A patch that mixes charged side chains, polar amides and a little exposed hydrocarbon poses an awkward chemical problem: a binder has to cover the greasy parts without stranding polar groups that were comfortable in water. The target here was a sulfurtransferase from Entomoplasmatales, and the binder an antibody Fv. All structures and binding outcomes are predictions from modeled interfaces, not measurements.

Target: MKDFVSNKDFKKMIKNGWIAVDVRTVYELSFLTKIQEAINCPYPDIIKNMDKLFPDKDSKLIFFCNAGNRSGLVARTYRHQGYKNAYFLQNGIEGLENNF

Starting design: VH: DVQLQESGPSLVKPSQTLSLTCSVTGDTESVALGSWIRKFPGNRLEYMGYVSLRGRTLYNPSLKSRISITRDTSKNQYYLDLNSVTTEDTATYYCANKSGDYWGQGTLVTVSA VL: DIVLTQSPATLSVTPGNSVSLSCRASQSLLLALHWYQQKSHESPRLLIKYATELESGIPSRFSGSGSGTDFTLSINSVETEDFGMYFCQQNLDEVTTFGGGTKLEIK

Co-folded model of the target and the binder:
């Protein structure tokens, strides 16, 4: 069962209406590169509040963090709760080329 | 398919710098985050750090003052430099992608006078 | 730091029998625990991701269970090719850590 997306697919899916979700902390985002199109829902609250944040279990979600650790856990946890369209960016934002 | 291969000296003297190269062939996107891991005598594994395609690094805090991981994307290589080595740095060194599904074969580096 | 404690240190088994290997974490990992196999003179091989997800190409006799702090790797009907070291890895922190390993050996 594949729960990750490649860099190429990530870019294409955002353009096709998938929601990019940055699971890094607000503090991290004060000094780290952000993706303009993404919404920020920090881990661990994104797991704790999933029903409230994304009540539609058919939501098209791609989670990311720096390198995929937190976001991979988030995606797997969401899938266990019935979010069948939950993916994570395999290598995080750090795996994207500079001109993403 | 991607392959990783470590290269460098097998013997380094104390106080010198241990320098290793990881050469990546095939699908290099799979190694967008290039890692180094070492295995000590006695089978203890230690994650050393990674370097990203953007050149950003993350290092194990226990090594931060001594470690440098860099990369040359034009050569499909990334590098480990570990400064001021002691005999406690004797280990088998592996390069691997961050997700852990592709590993080099490992290279034993002995630190001895 | 997240400490992983693997037990037993050594497990002797006759081929054909089943075994379970334990990994305990010093704090909850939720599902962020991976399992690796390492045979003599080989590099580590990823077996299980996120506690239960079997990697492509790994025989179905391998399975993982658990969440939080207690995790188990099970091998149903051990084959002679299965002998070697088994490591758990926490993947919650970016500076990941490994357990001390369990050696699986022929009885």
């Amino acid at each position: 069962m594949k729960d990750f997306v490649s860099n190429k697919d990530f870019k294409k899916m955002i353009k096709n209406g998938w929601i990019a979700v940055d699971v890094r902390t607000v503090y991290e985002l004060s000094f780290l590169t952000k993706i303009q199109e993404a919404i920020n829902c920090p881990y661990p609250d994104i797991i704790k509040n999933m029903d409230k944040l994304f009540p539609d279990k058919d939501s098209k979600l791609i989670f990311f963090c720096n390198a995929g650790n937190r976001s991979g856990l988030v995606a797997r946890t969401y899938r266990h709760q019935g979010y069948k369209n939950a993916y994570f960016l395999q290598n995080g934002i750090e795996g994207l080329e500079n001109n993403f | 398919d991607v392959q990783l291969q470590e290269s460098g000296p097998s013997l380094v003297k104390p106080s010198q710098t241990l320098s290793l190269t990881c050469s990546v062939t095939g699908d290099t996107e799979s190694v967008a985050l290039g890692s180094w891991i070492r295995k000590f005598p006695g089978n203890r594994l230690e994650y050393m750090g990674y370097v990203s395609l953007r050149g950003r690094t993350l290092y194990n805090p226990s090594l931060k003052s001594r470690i440098s991981i860099t990369r040359d994307t034009s050569k499909n290589q990334y590098y480990l430099d570990l400064n001021s080595v002691t005999t406690e740095d004797t280990a088998t060194y592996y390069c691997a992608n961050k997700s852990g599904d592709y590993w080099g074969q490992g290279t034993l580096v002995t630190v001895s006078a | 730091d997240i400490v992983l404690t693997q037990s037993p240190a050594t497990l002797s088994v006759t081929p054909g029998n089943s075994v379970s290997l334990s990994c305990r974490a010093s704090q909850s990992l939720l599902l962020a625990l991976h399992w690796y196999q390492q045979k003599s003179h080989e590099s580590p091989r990823l077996l299980i991701k996120y506690a239960t997800e079997l990697e492509s190409g790994i025989p179905s006799r391998f399975s993982g269970s658990g969440s939080g702090t207690d995790f188990t790797l099970s091998i149903n009907s051990v084959e002679t090719e299965d002998f070697g070291m088994y490591f758990c890895q926490q993947n919650l922190d970016e500076v990941t850590t490994f357990g001390g390993g369990t050696k699986l050996e022929i009885k």

Numbering runs sequentially along each chain. At the start, VH lay against the target's N7, A67, N91 and E94, VL covered the helix bearing L73, R76 and H80, and both reached target N69.

## Mutant 1: VL E53N/D93E

VL E53N/D93E improved predicted affinity over the starting design. In CDR-L2, N53 still rested against target R76 but lacked glutamate's salt bridge. In CDR-L3, E93 only grazed target N69, losing a backbone hydrogen bond. These losses do not explain the gain. Both mutations were carried forward.

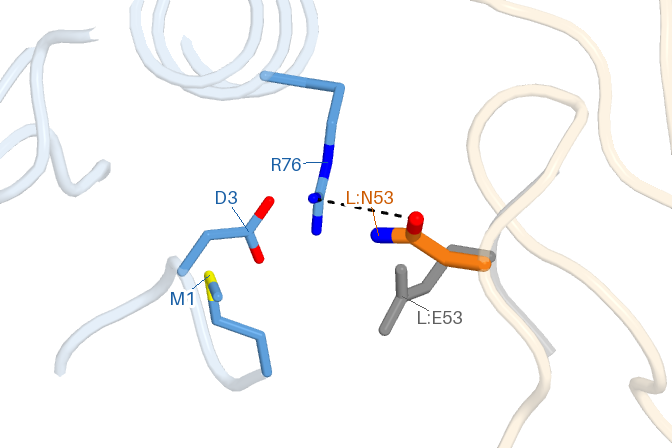
VL E53N near target M1, D3 and R76, with the old side chain gray, the new one orange and target residues blue. The close-ups each come from a single predicted structure, whose polar contacts are dashed; the description keeps to bonds found in a majority of the models.

## Mutant 2: VL N53D/N91Y

After VL N53D/N91Y, the binder was predicted to hold on about as tightly as the best design so far. D53 restored the salt bridge to target R76. VL Y91 kept its backbone hydrogen bond to target N69 but traded the side-chain bond for packing. The effects may have offset each other, and neither mutation was kept.

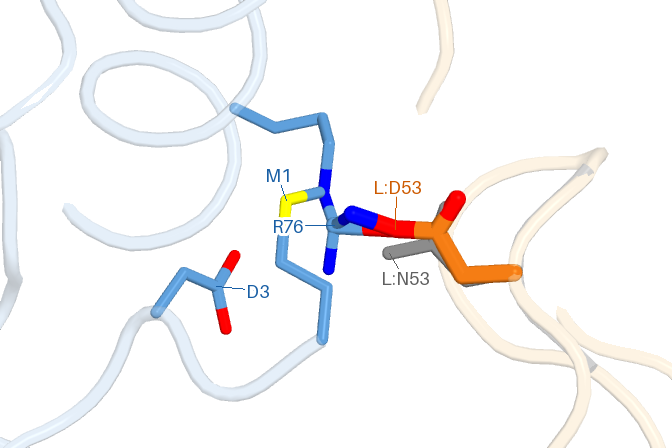
VL N53D near target M1, D3 and R76.

## Mutant 3: VH A32V/S99N with VL L31Y/L92G

Carrying VH A32V/S99N and VL L31Y/L92G, the binder was probably far weaker than the best design so far. VH V32 kept alanine's contacts, VH N99 gained a hydrogen bond to target N91, and VL Y31 spread from target H80 onto R76 and T77. But VL G92 lost leucine's faint contacts, and backbone hydrogen bonds to target N7 and N69 disappeared elsewhere. No single mutation could be blamed.

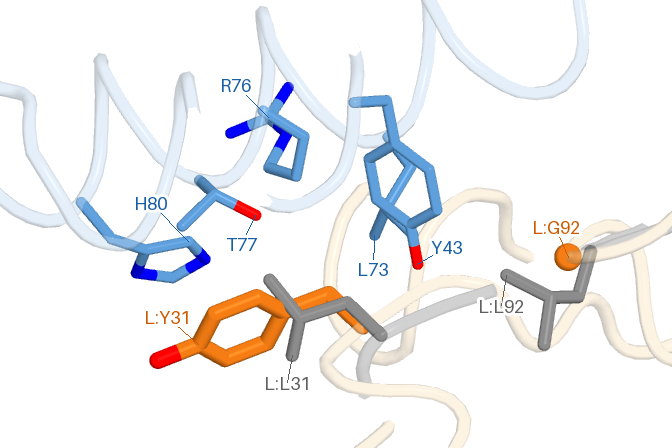
VL L31Y/L92G near target Y43, L73, R76, T77 and H80.

## Mutant 4: VL L92Y

Swapped into the best design so far, VL L92Y severely impaired predicted binding. Leucine had only brushed target Y43, N69 and L73, whereas tyrosine hydrogen-bonded to Y43 and pressed against L73. The added contacts do not account for the drop, though a large, rigid ring may have suited this part of CDR-L3 poorly.

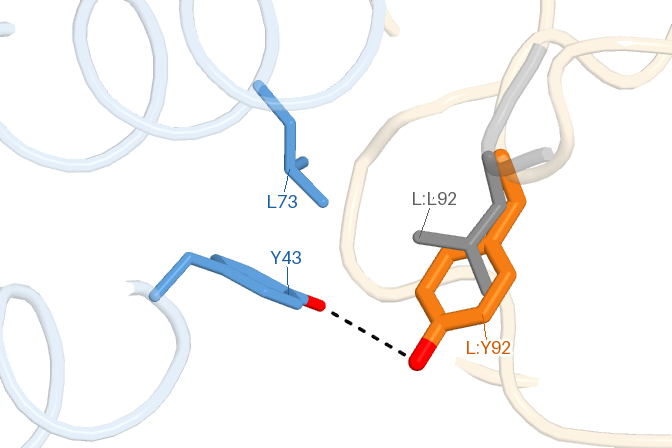
VL L92Y beside target Y43 and L73.

## Mutant 5: VH A32F/R54H/R56S/K98L

Engineered into the best design so far, VH A32F/R54H/R56S/K98L greatly loosened modeled binding. No reliable bound arrangement emerged. Previously, A32 had sat against target N91 and G95, R56 had touched target E94, and R54 and K98 had hydrogen-bonded to the target's L96 backbone and N69, respectively. Added bulk or the loss of three basic side chains could have been responsible.

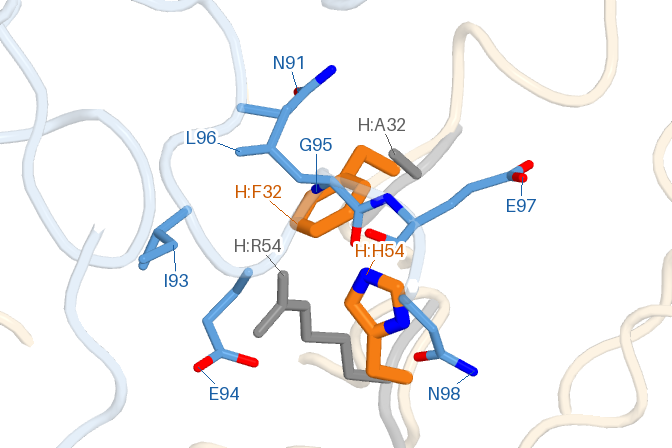
VH R54H/A32F, overlaid on the earlier design's pose, near target N91, E94, G95, L96 and E97.

## Mutant 6: VH E29Q/L33Y

VH E29Q/L33Y sharply weakened predicted affinity, and the binder's placement became uncertain. In CDR-H1, E29 had hydrogen-bonded to the backbone of target N7, while L33 had nestled against target A67, N91 and E94. Neutralizing the first or enlarging the second might have upset that fit.

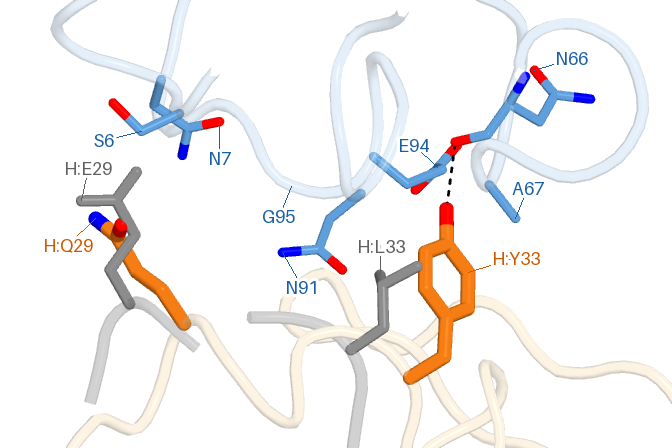
VH L33Y/E29Q near target N7, A67, N91 and E94.

## Mutant 7: VH K98H

After VH K98H, the binder was predicted to grip more tightly than the best design so far. Like lysine, this CDR-H3 histidine touched target A67 and hydrogen-bonded to N69. Elsewhere, VH R56 gained a salt bridge to target E94, VH R54 met target E97, and VL E94 reached target A67. A compact ring may have supplied the same bond with less flexibility and less charge to bury. H98 was carried forward.

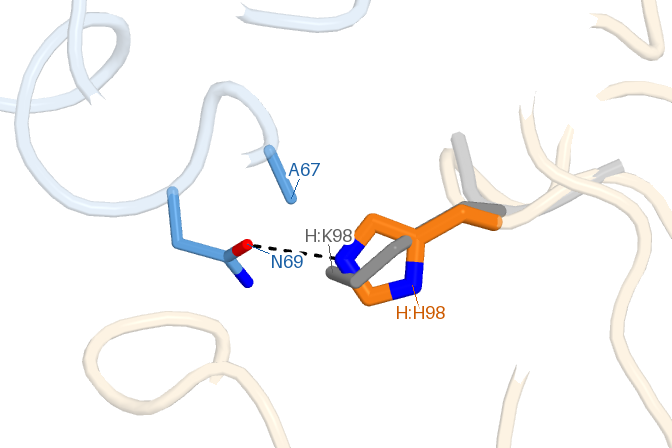
VH K98H beside target A67 and N69.

## Mutant 8: VL Y50S

With VL Y50S, the binder was probably weaker than the best design so far. Tyrosine had covered target G72, L73 and R76, while serine reached only R76, though with a hydrogen bond. VL L31 also lost target H80, and VL K49 came close to the similarly charged R76. One new bond apparently could not replace the ring's broad cover of the helix.

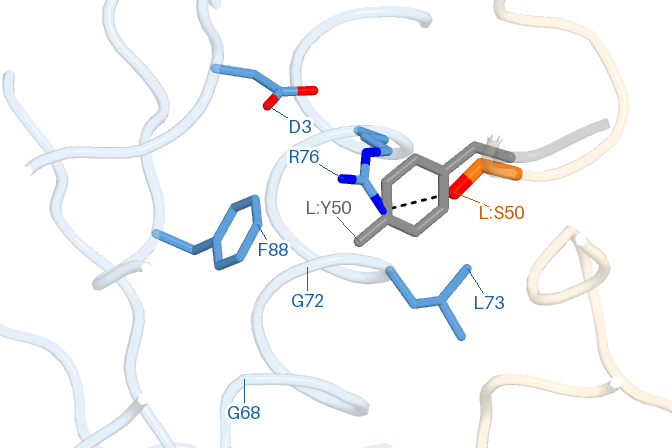
VL Y50S near target G72, L73 and R76.

## Mutant 9: VH L33K

Swapping in VH L33K badly impaired predicted binding and left no dependable model of the complex. Leucine had fitted against target A67, N91 and E94. Lysine might seem a natural partner for that glutamate, but this lone change suggested that the spot needed leucine's shape and nonpolar surface more than a charge.

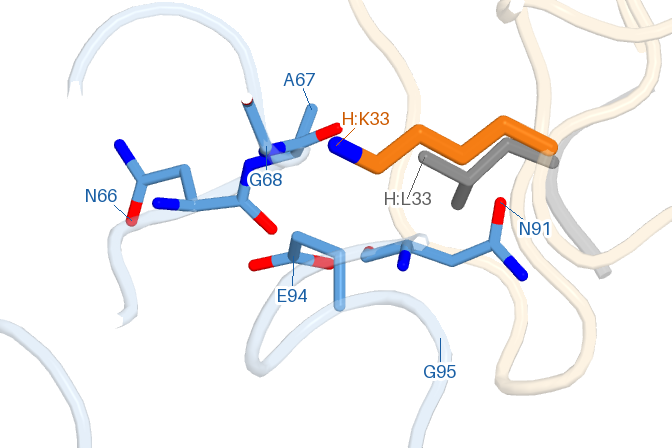
VH L33K, overlaid on the earlier design's pose, near target A67, N91 and E94.

## Mutant 10: VH L33S with VL A32P/L92Q/E94I

Introducing VH L33S and VL A32P/L92Q/E94I loosened modeled binding drastically, with no trustworthy docking. Serine offered less surface where VH L33 had packed. In VL, A32 had touched target L73, L92 had touched target Y43, and E94 had made a hydrogen bond to target N66 that isoleucine's side chain could not supply. Any of these changes could have contributed.

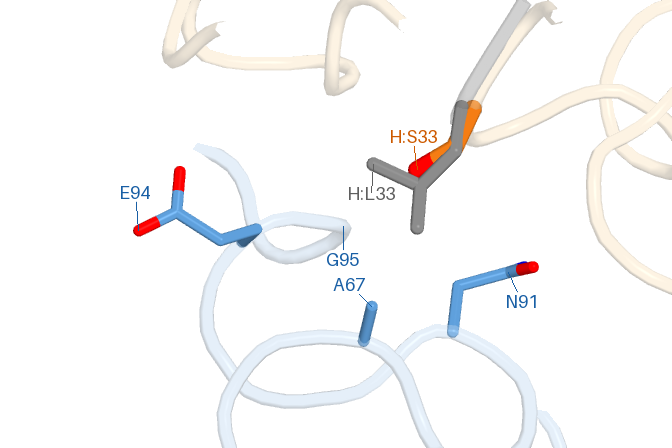
VH L33S, overlaid on the earlier design's pose, near target A67, N91, E94 and G95.

## Mutant 11: VH L33W with VL A32V

VH L33W with VL A32V greatly weakened predicted affinity, and the new contacts could not be placed reliably. Both mutations stayed hydrophobic but added bulk, one facing target A67, N91 and E94, the other facing target L73. Crowding at either spot was plausible.

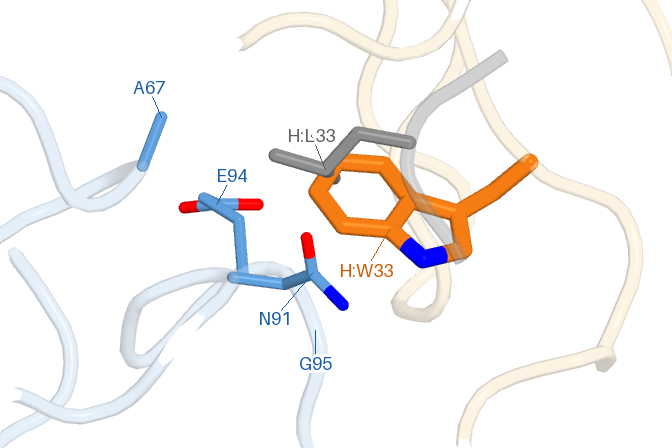
VH L33W near target A67, N91, E94 and G95.

## Mutant 12: VL L30V

After VL L30V, the binder was expected to hold on about as well as the best design so far. Valine leaned on target L73 just as leucine had, so a shorter aliphatic side chain seemed sufficient at this CDR-L1 position. L30 stayed.

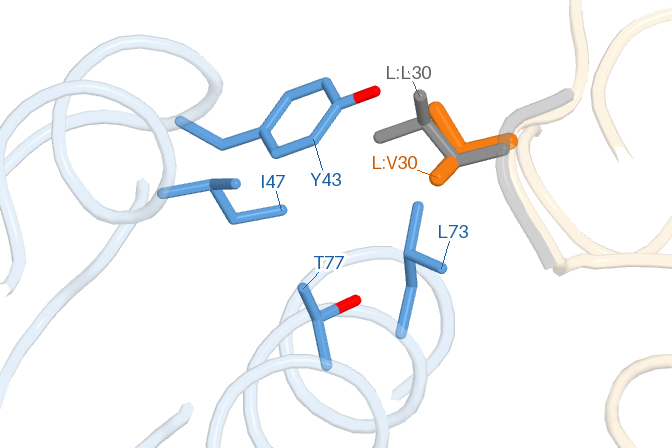
VL L30V near target Y43, I47, L73 and T77.

## Mutant 13: VH R54S

Carrying VH R54S, the binder was probably no different in strength from the best design so far. Arginine had rested against target E97, while serine hydrogen-bonded to neighboring N98. This CDR-H2 position apparently did not need a positive charge, although R54 was retained.

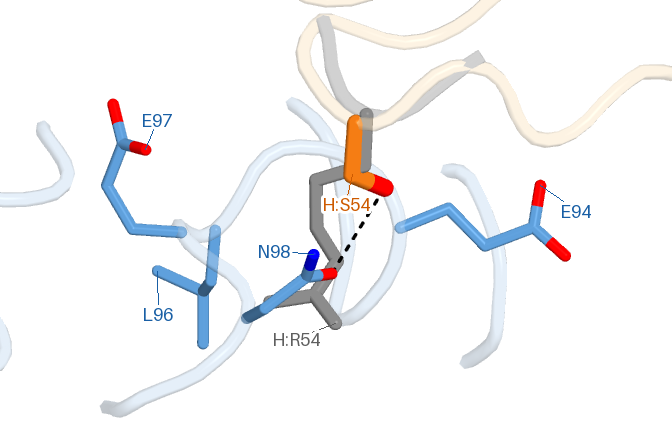
VH R54S near target E94, L96, E97 and N98.

## Mutant 14: VH L33Y with VL A32K

Swapped in together, VH L33Y and VL A32K severely impaired predicted binding, leaving no credible bound structure. Tyrosine again replaced the leucine against target A67, N91 and E94, and lysine put a long, charged side chain where alanine had met target L73. Either could have been a poor fit.

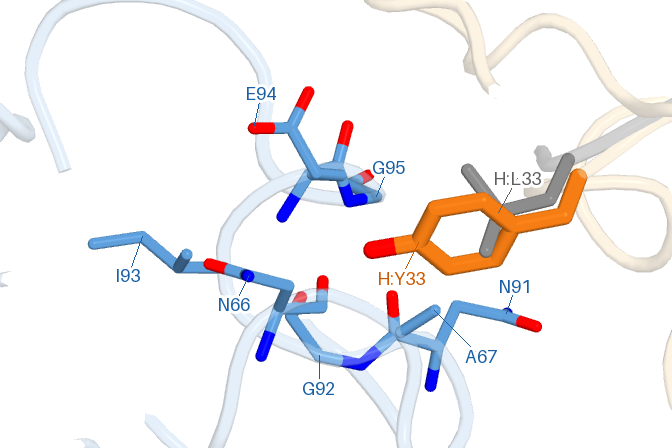
VH L33Y, overlaid on the earlier design's pose, near target A67, N91, E94 and G95.

## Mutant 15: VL L31I/T52D/N53D/E94D

Engineered into the best design so far, VL L31I/T52D/N53D/E94D tightened predicted binding. I31 stayed on target R76 and exchanged H80 for L73, which VL Y50 released. D52 lost threonine's glancing contact with target H80, while D53 formed a salt bridge to R76. VL D94 kept the hydrogen bond to target N66 but left A67. Nonpolar packing and charge pairing may both have helped, though their shares could not be separated. All four mutations were kept.

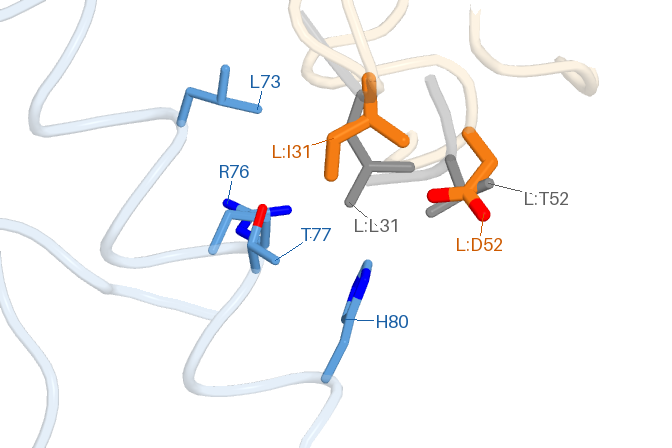
VL L31I/T52D near target L73, R76, T77 and H80.

## What this target wants

Mutant 15 was the best design overall, predicted to bind far better than the start through a confidently modeled interface. Its net changes were VH K98H and VL L31I/T52D/E53D/D93E/E94D.

Final design: VH: DVQLQESGPSLVKPSQTLSLTCSVTGDTESVALGSWIRKFPGNRLEYMGYVSLRGRTLYNPSLKSRISITRDTSKNQYYLDLNSVTTEDTATYYCANHSGDYWGQGTLVTVSA VL: DIVLTQSPATLSVTPGNSVSLSCRASQSLLIALHWYQQKSHESPRLLIKYADDLESGIPSRFSGSGSGTDFTLSINSVETEDFGMYFCQQNLEDVTTFGGGTKLEIK

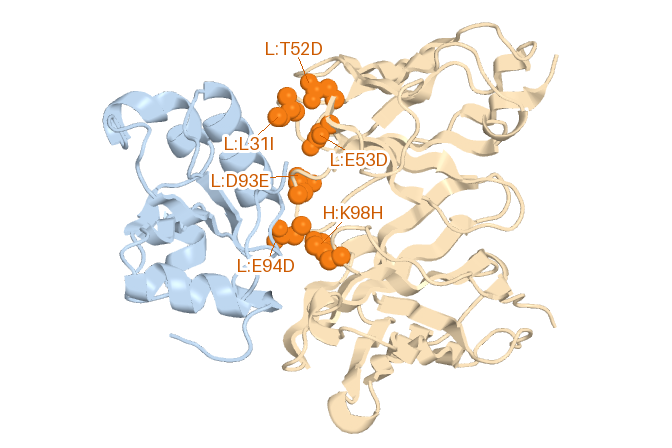
The final complex, with the target pale blue, the binder pale orange and side chains that differ from the start as orange spheres.

The predictions favored leucine at VH 33, against target A67, N91 and E94. Every mutant that replaced it fared far worse, although only lysine was tested alone. They also favored histidine at VH 98 for bonding to target N69, tyrosine at VL 50 over G72 and R76, and leucine at VL 92 beside Y43.

Around target L73, the preferred design used aliphatic side chains at VL 30, 31 and 32. Its polar contacts paired VH R56 with target E94, VH E29 with the N7 backbone, VL N91 and E93 with N69, and VL D94 with N66. VL D53 paired with target R76, but that salt bridge was never shown to help on its own.

VL 30 tolerated valine and VH 54 tolerated serine. The predictions argued against charge at VH 33 and, less directly, bulk there or at VL 32. They also disfavored tyrosine at VL 92 and giving up the VL 50 ring for a hydrogen bond.